# Reshaping a minibinder against a rhodanese-like domain

The surface this binder covers lies on a rhodanese-like domain-containing protein from Myxococcota. It consists of a helical face, where exposed hydrophobic side chains sit among charged ones, and a neighbouring patch built largely from loops.

Target sequence: MRRLWWVLVFVLVGCGSSIHATGHDPLPDSHRVSGEQAMRLVIRGAILVDVSHHMDYAGRHLQGAINIPITELQERLEELPRDRPIVVYSRDGADAPRADLVLRAAGFDVHLLGTFARWNARDDA

Starting binder, 67 residues: DEEEVAFDFLLFIRDNGLLVVEPDGRRPSPAYVRREFVKMLAKKYGEREARRLVEEYFDRLYEHFMQ

Co-folded model of the target and the binder:
Amino acid sequence: MRRLWWVLVFVLVGCGSSIHATGHDPLPDSHRVSGEQAMRLVIRGAILVDVSHHMDYAGRHLQGAINIPITELQERLEELPRDRPIVVYSRDGADAPRADLVLRAAGFDVHLLGTFARWNARDDA
Amino acid sequence: DEEEVAFDFLLFIRDNGLLVVEPDGRRPSPAYVRREFVKMLAKKYGEREARRLVEEYFDRLYEHFMQ
């Protein structure tokens, strides 16, 4: 029941805003986010996707992240909702840029966190 | 104001090393986490407001981010 509340918040907040994200540069670094920016996206209903190998995910991952290894991502795109932003990362960051490209080519609203460690990093002043 | 308290909670988790579970790691008790979060919010909002925010939001935040 408590997790359903977060879904309701996403429906209220995210329903209209993602549709209007077309006013500026089509490929800016705005797709790359800091740990704190990713936190705000998740609070607003974004989906965390961990594209690490299954064993890396099983060992350690961000709370709430789903695992779709980069080697399976193209074939498993239907598992991801189209009406919510995607925040993508991998444990060491090696696969996250490729996942960003795959997801953007498929039309998702994608934000590149990069690494697990970047979630834990403070934004520098 | 709910988004800001959620953000404060995530920063609290990050800054206090309470992040994400290792497979065999022990997690701090909800009571401990609640008390430490009240202390952090009290520095920002004052003790009365911090206690009110924790009373209203803590259970959902803990369920969502610490479980």

All structures and binding outcomes here come from computation, and none has been measured.

The binder's first helix lays Ala6, Phe7 and Leu10 against target Ile43, with the latter two also reaching target Met39. Salt bridges border this patch: binder Glu3 to target Arg44, binder Glu4 to target Arg40, and binder Arg14 to target Glu36. In the binder's following loop, Leu19, Glu22 and Pro23 meet target Trp119, Arg60 and Gly59, respectively. Each mutant is made from the best design so far, called the parent, and compared with it.

## p.Glu4Arg + p.Pro23Ala + p.Phe65Met

With p.Glu4Arg + p.Pro23Ala + p.Phe65Met, predicted affinity falls sharply. The mutant cannot be placed reliably on the target. Binder Glu4 pairs with target Arg40 in the parent, so reversing its charge could turn attraction into repulsion. But the binder also gives up Pro23 against target Gly59 and the light touch of Phe65 near target Ile43, so the cause is unresolved.

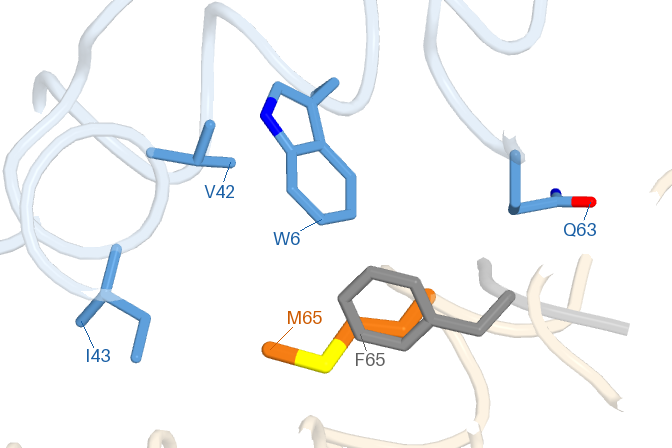
The p.Phe65Met site beside target Val42, Ile43 and Gln63, with the old side chain gray, the new one orange and target residues blue. Throughout, dashed lines are the polar contacts of just the one model drawn; only those that persist from model to model count as bonds in the text.

## p.Phe7Leu + p.Ser29Asp + p.His64Arg

The combination p.Phe7Leu + p.Ser29Asp + p.His64Arg leaves predicted binding about the same. Binder Leu7 keeps target Met39, Arg40 and Ile43 but loses Glu36. Binder Arg14 also loses its bridge to that glutamate, while gaining a hydrogen bond to the target's Ala121 backbone. Binder position 64 trades contact with target Trp6 for hydrogen bonding to the backbone of target Val42 and Ile43, and position 29 stays off the interface. Gains may be offsetting losses, and the parent is kept.

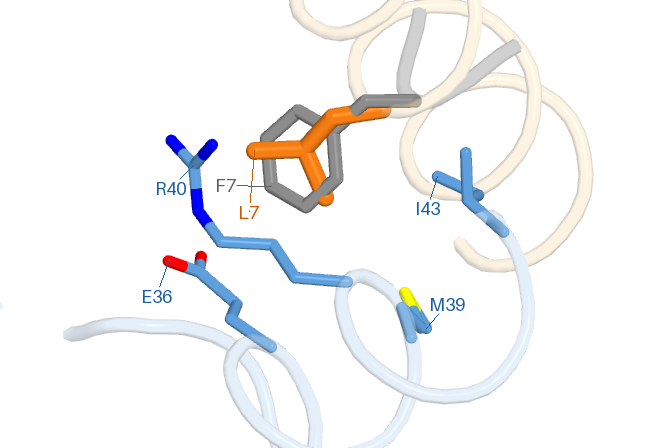
The p.Phe7Leu substitution among target Glu36, Met39, Arg40 and Ile43.

## p.Leu19Phe

The p.Leu19Phe mutant is predicted to bind much more tightly, and becomes the parent. Where the binder's leucine meets only target Trp119, phenylalanine also reaches target Leu48, Leu62 and Gln63, and forms a backbone-to-backbone hydrogen bond with Gln63. Binder Arg27 gains a hydrogen bond to that glutamine too. The broad, flat ring probably fills a hydrophobic recess that leucine leaves partly empty, seating the loop.

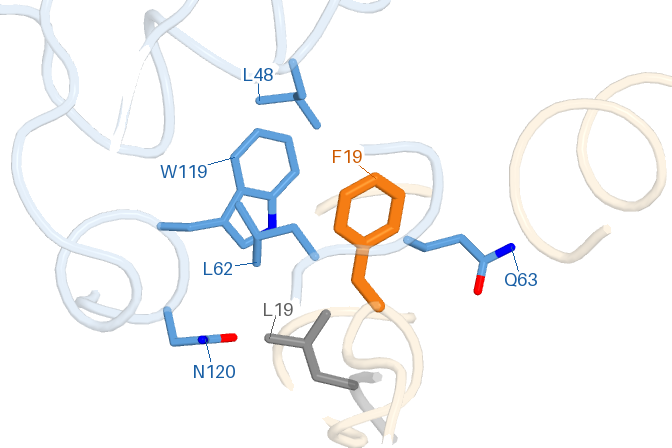
The p.Leu19Phe substitution with target Leu48, Leu62, Gln63 and Trp119.

## p.Glu3Gln + p.Ala6Glu + p.Arg14Lys

Together, p.Glu3Gln + p.Ala6Glu + p.Arg14Lys are predicted to diminish binding greatly. No dependable complex emerges, so the parent's contacts are the only guide. The binder loses the charge that pairs with target Arg44, acquires one where it faces hydrophobic target Ile43, and shortens the side chain bridging to target Glu36. Any of these could contribute.

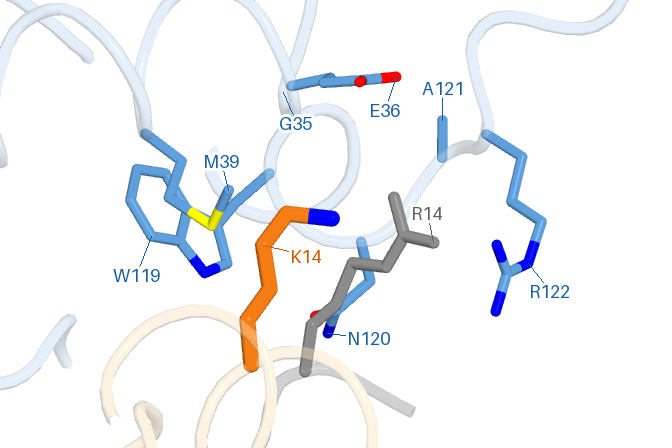
The p.Arg14Lys site near target Glu36, Met39, Trp119, Asn120 and Arg122.

## p.Ala6Gly + p.Phe7Arg

The p.Ala6Gly + p.Phe7Arg mutant is expected to be a far weaker binder. Its position on the target is uncertain. Glycine removes the methyl group resting on target Ile43 and tends to loosen helices. Arginine brings positive charge to a largely hydrophobic site beside target Arg40. Both look unfavorable, though their effects cannot be separated.

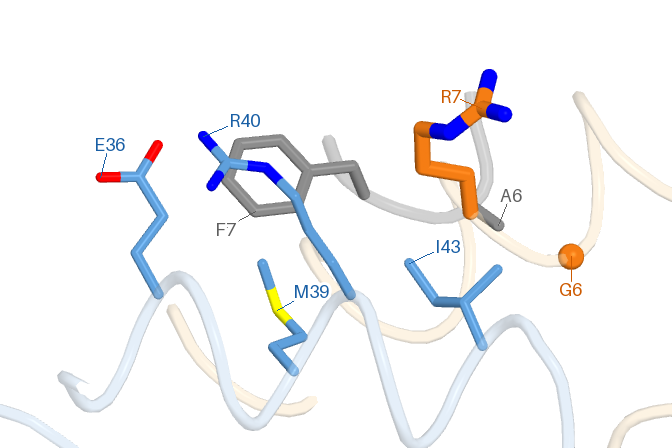
The p.Phe7Arg and p.Ala6Gly sites with target Glu36, Met39, Arg40 and Ile43.

## p.Glu3Ser + p.Phe7Met + p.Glu22Gly

The modelled interaction gets much weaker with p.Glu3Ser + p.Phe7Met + p.Glu22Gly. Binder Ser3 cannot form the bridge to target Arg44 and only grazes target Ile43, while binder Gly22 retains little of the contact with target Arg60. Binder Met7 meets the same neighbours as phenylalanine, though a flexible chain may fit them less snugly than a ring.

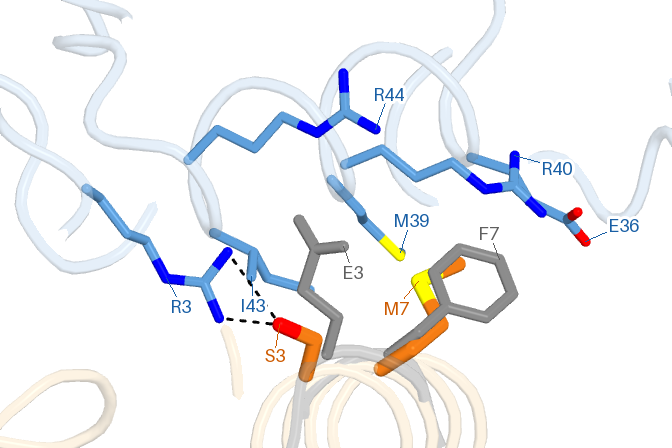
The p.Phe7Met and p.Glu3Ser substitutions near target Met39, Arg40, Ile43 and Arg44.

## p.Leu11Lys + p.Val20Gln

The pair p.Leu11Lys + p.Val20Gln is predicted to boost binding, and both are carried forward. Binder Lys11 merely brushes target Glu36 and Met39, where leucine lies firmly against them. Binder Gln20 keeps target Phe116 but lets go of target Arg60, and binder Glu3 gains a bridge to target Arg40. Lysine may suit the vicinity of acidic Glu36, but no salt bridge forms there, and the contacts explain the gain poorly.

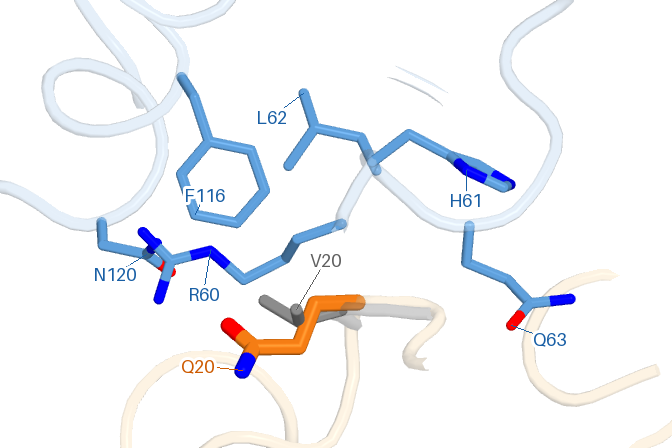
The p.Val20Gln substitution near target Arg60, His61, Leu62 and Phe116.

## p.Phe7Trp

On introducing p.Phe7Trp, predicted affinity falls steeply. The binder's tryptophan touches target Glu36, Met39, Arg40 and Ile43, just as phenylalanine does, while binder Glu3 loses its bridge to Arg40. The larger ring thus finds no new partner and may sit awkwardly between the helices, although the contacts alone hardly account for so large a drop.

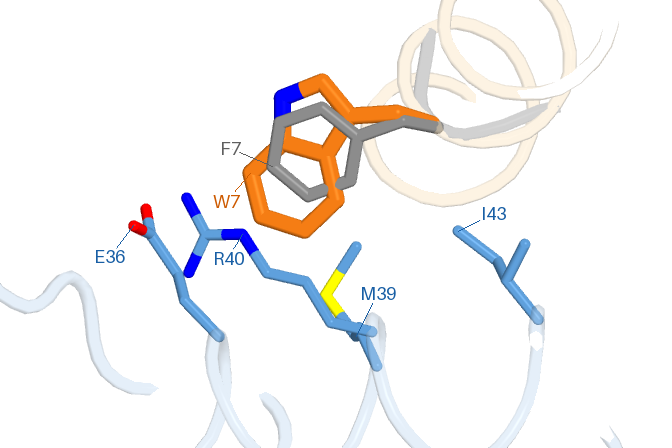
The p.Phe7Trp substitution with target Glu36, Met39, Arg40 and Ile43, the old binder overlaid on the new pose.

## p.Arg26Lys + p.Met40Trp + p.Glu63Arg

The p.Arg26Lys + p.Met40Trp + p.Glu63Arg mutant is expected to be a stronger binder, and takes over as parent. None of these binder positions, in the loop, second helix and third helix, touches the target consistently before or after. Binder Pro23 gains contact with target Ala58, while binder Glu3 loses its bridge to target Arg40, so that bridge seems dispensable. The benefit may come indirectly through the binder's fold.

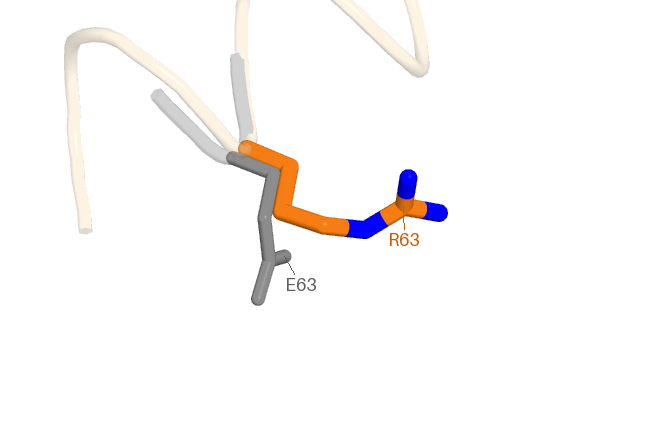
The p.Glu63Arg substitution, with no target residue close enough to draw.

## p.Val21Ile + p.Arg27Gln + p.Phe65Ala

With p.Val21Ile + p.Arg27Gln + p.Phe65Ala, the binder is predicted to bind far more weakly. Its pose shifts. In the parent, binder Val21 touches target His61 and Gln63 and pairs backbones with His61, whereas Ile21 only skims target Arg60. Binder position 27 loses its hydrogen bond to target Gln63, and position 65 exchanges target Ile43 for a backbone hydrogen bond to Gln63. Binder Phe19 also parts from target Leu48 and Leu62 and loses its backbone bond, suggesting that the substitutions collectively unseat the loop.

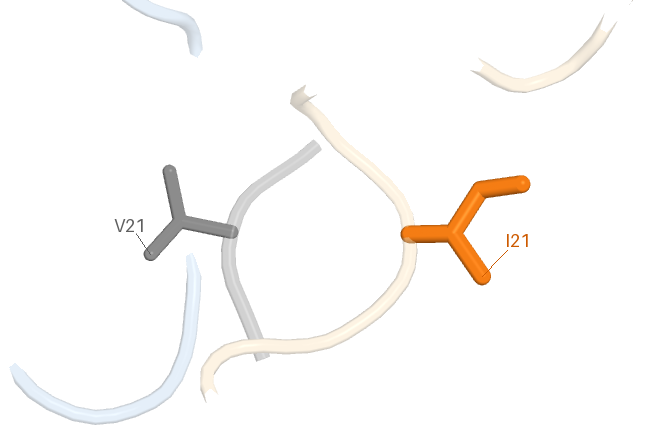
The p.Val21Ile substitution, with the old binder overlaid on the new pose and no target residue near enough to show.

## p.Glu3Met + p.Lys11Glu

The substitutions p.Glu3Met + p.Lys11Glu are predicted to diminish binding severely. The model settles on no trustworthy arrangement. Methionine cannot replace the binder's salt bridge to target Arg44, and glutamate at binder position 11 would put negative charge near target Glu36. Lost attraction and added repulsion are both plausible.

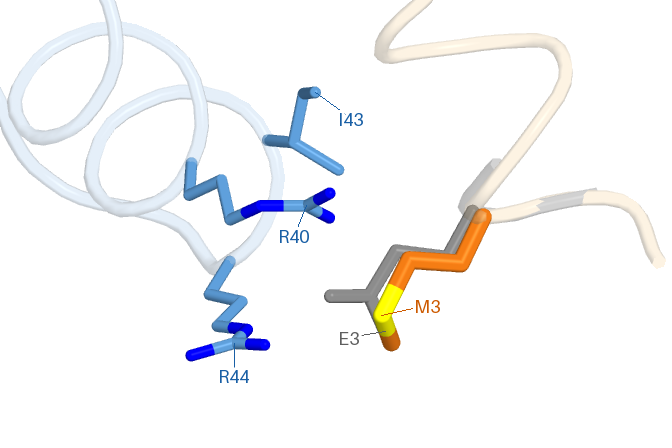
The p.Glu3Met substitution near target Arg40, Ile43 and Arg44, with the mutant overlaid on the earlier design's pose.

## p.Phe7Leu

Made alone in the current parent, p.Phe7Leu weakens the modelled interaction greatly. Leucine keeps the ring's target neighbours, but binder Arg14 again loses its bridge to target Glu36, which now pairs with binder Lys11. The smaller side chain may cover the patch less well. Its earlier neutral showing came with other substitutions and a different parent, so the cost appears to depend on context.

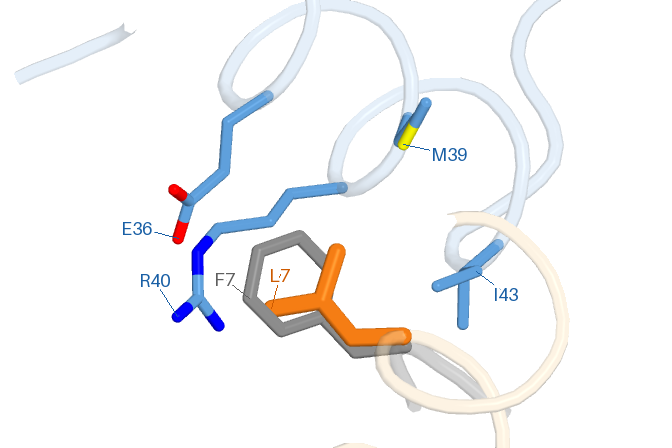
The p.Phe7Leu substitution against target Glu36, Met39, Arg40 and Ile43.

## p.Ile13Leu

Predicted affinity rises with p.Ile13Leu, which is carried forward. Neither side chain makes lasting contact with the target, but neighbouring binder Arg14 now rests against target Arg122. Leucine lacks isoleucine's branch next to the backbone and generally suits helices better, so it may steady the first helix. The contacts do not establish this.

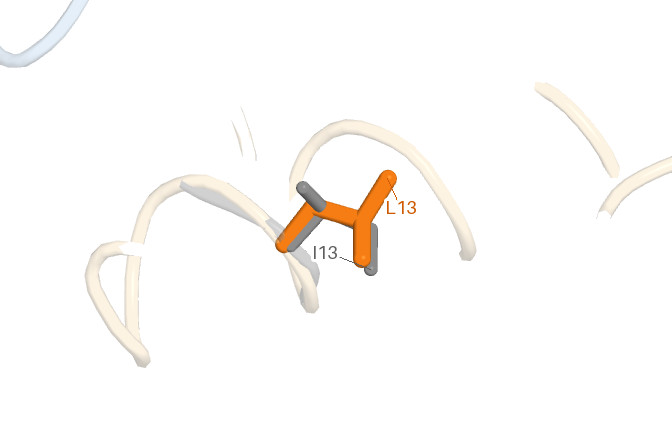
The p.Ile13Leu substitution, with the old binder overlaid on the new pose and no target residue within drawing range.

## p.Glu4Asn + p.Leu10Arg

The p.Glu4Asn + p.Leu10Arg mutant is expected to be a much weaker binder. It yields no convincing bound structure. Asparagine lacks the charge that pairs with target Arg40, and arginine replaces a leucine nestled against target Met39 and Ile43. Burying a charge there would probably be costly, but either substitution could be responsible.

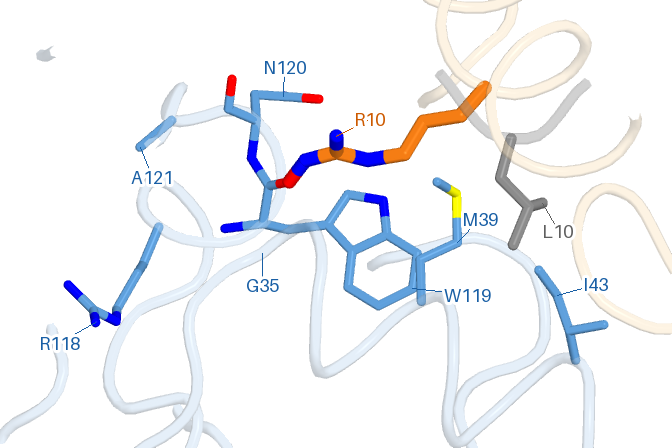
The p.Leu10Arg site near target Met39, Ile43, Trp119 and Asn120.

## p.Leu10Ala

With p.Leu10Ala, predicted affinity falls a long way. Binder Ala10 still touches target Met39 but no longer reaches target Ile43. Binder Phe19 also loses target Leu48 and Leu62, and a new backbone hydrogen bond from binder Phe65 to target Gln63 does not compensate. Leucine seems both to fill its own site and to help position the loop.

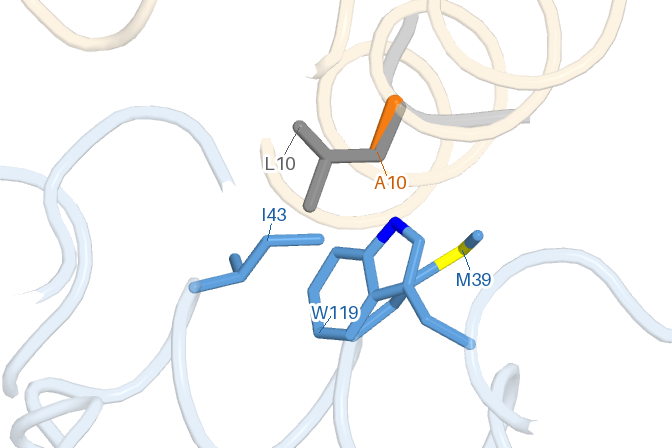
The p.Leu10Ala substitution beside target Met39, Ile43 and Trp119.

## p.Ala6Leu + p.Leu10Phe

The modelled interaction gets weaker with p.Ala6Leu + p.Leu10Phe. Both larger side chains keep their partners and add more: binder Leu6 reaches target Trp6, and binder Phe10 reaches target Val42 and Trp119. Yet binder Phe19 again leaves target Leu48 and Leu62, and binder Phe65 leaves target Ile43. The added bulk may win local contacts at the expense of the overall fit.

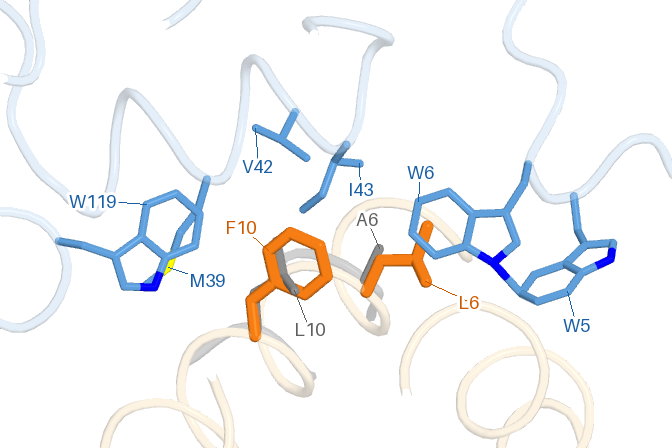
The p.Leu10Phe and p.Ala6Leu substitutions with target Trp6, Met39, Val42, Ile43 and Trp119.

## The final design and what the target wants

The best design carries p.Leu11Lys + p.Ile13Leu + p.Leu19Phe + p.Val20Gln + p.Arg26Lys + p.Met40Trp + p.Glu63Arg. It is predicted to bind far more tightly than the starting design, with a confidently modelled interface.

Final sequence: DEEEVAFDFLKFLRDNGLFQVEPDGKRPSPAYVRREFVKWLAKKYGEREARRLVEEYFDRLYRHFMQ

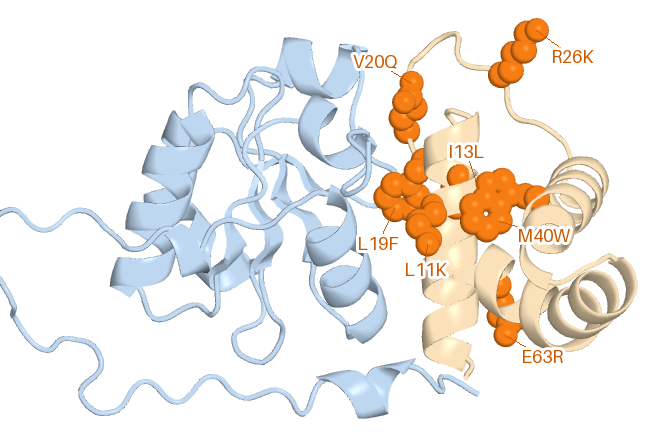
The whole final complex, with the target pale blue, the binder pale orange and side chains that differ from the start shown as orange spheres.

The predictions favor closely fitted hydrophobic side chains at two sites. Against target Met39 and Ile43, the binder does best with Phe7 and Leu10 beside a small Ala6. Against target Leu48, Leu62 and Trp119, it does best with Phe19, accompanied by backbone hydrogen bonds from binder Phe19 and Val21 to target Gln63 and His61. Binder positions 7, 10 and 19 have the clearest support, since each is tested alone.

Around these sites, the predictions favor complementary charges: binder Glu3 and Glu4 facing target Arg44 and Arg40, and binder Arg14 facing target Glu36. The final model also pairs binder Asp15 with target Arg122. This evidence is softer, because the bridging residues are only ever changed in combination, if at all.

The models argue against shrinking or enlarging the first helix's hydrophobic anchors, placing charge among them, removing its acidic residues, or drawing binder Phe19 away from its leucine partners. Positions off the interface are worth exploring, as helix-friendly Leu13 suggests, but extra contacts alone do not ensure better predicted binding.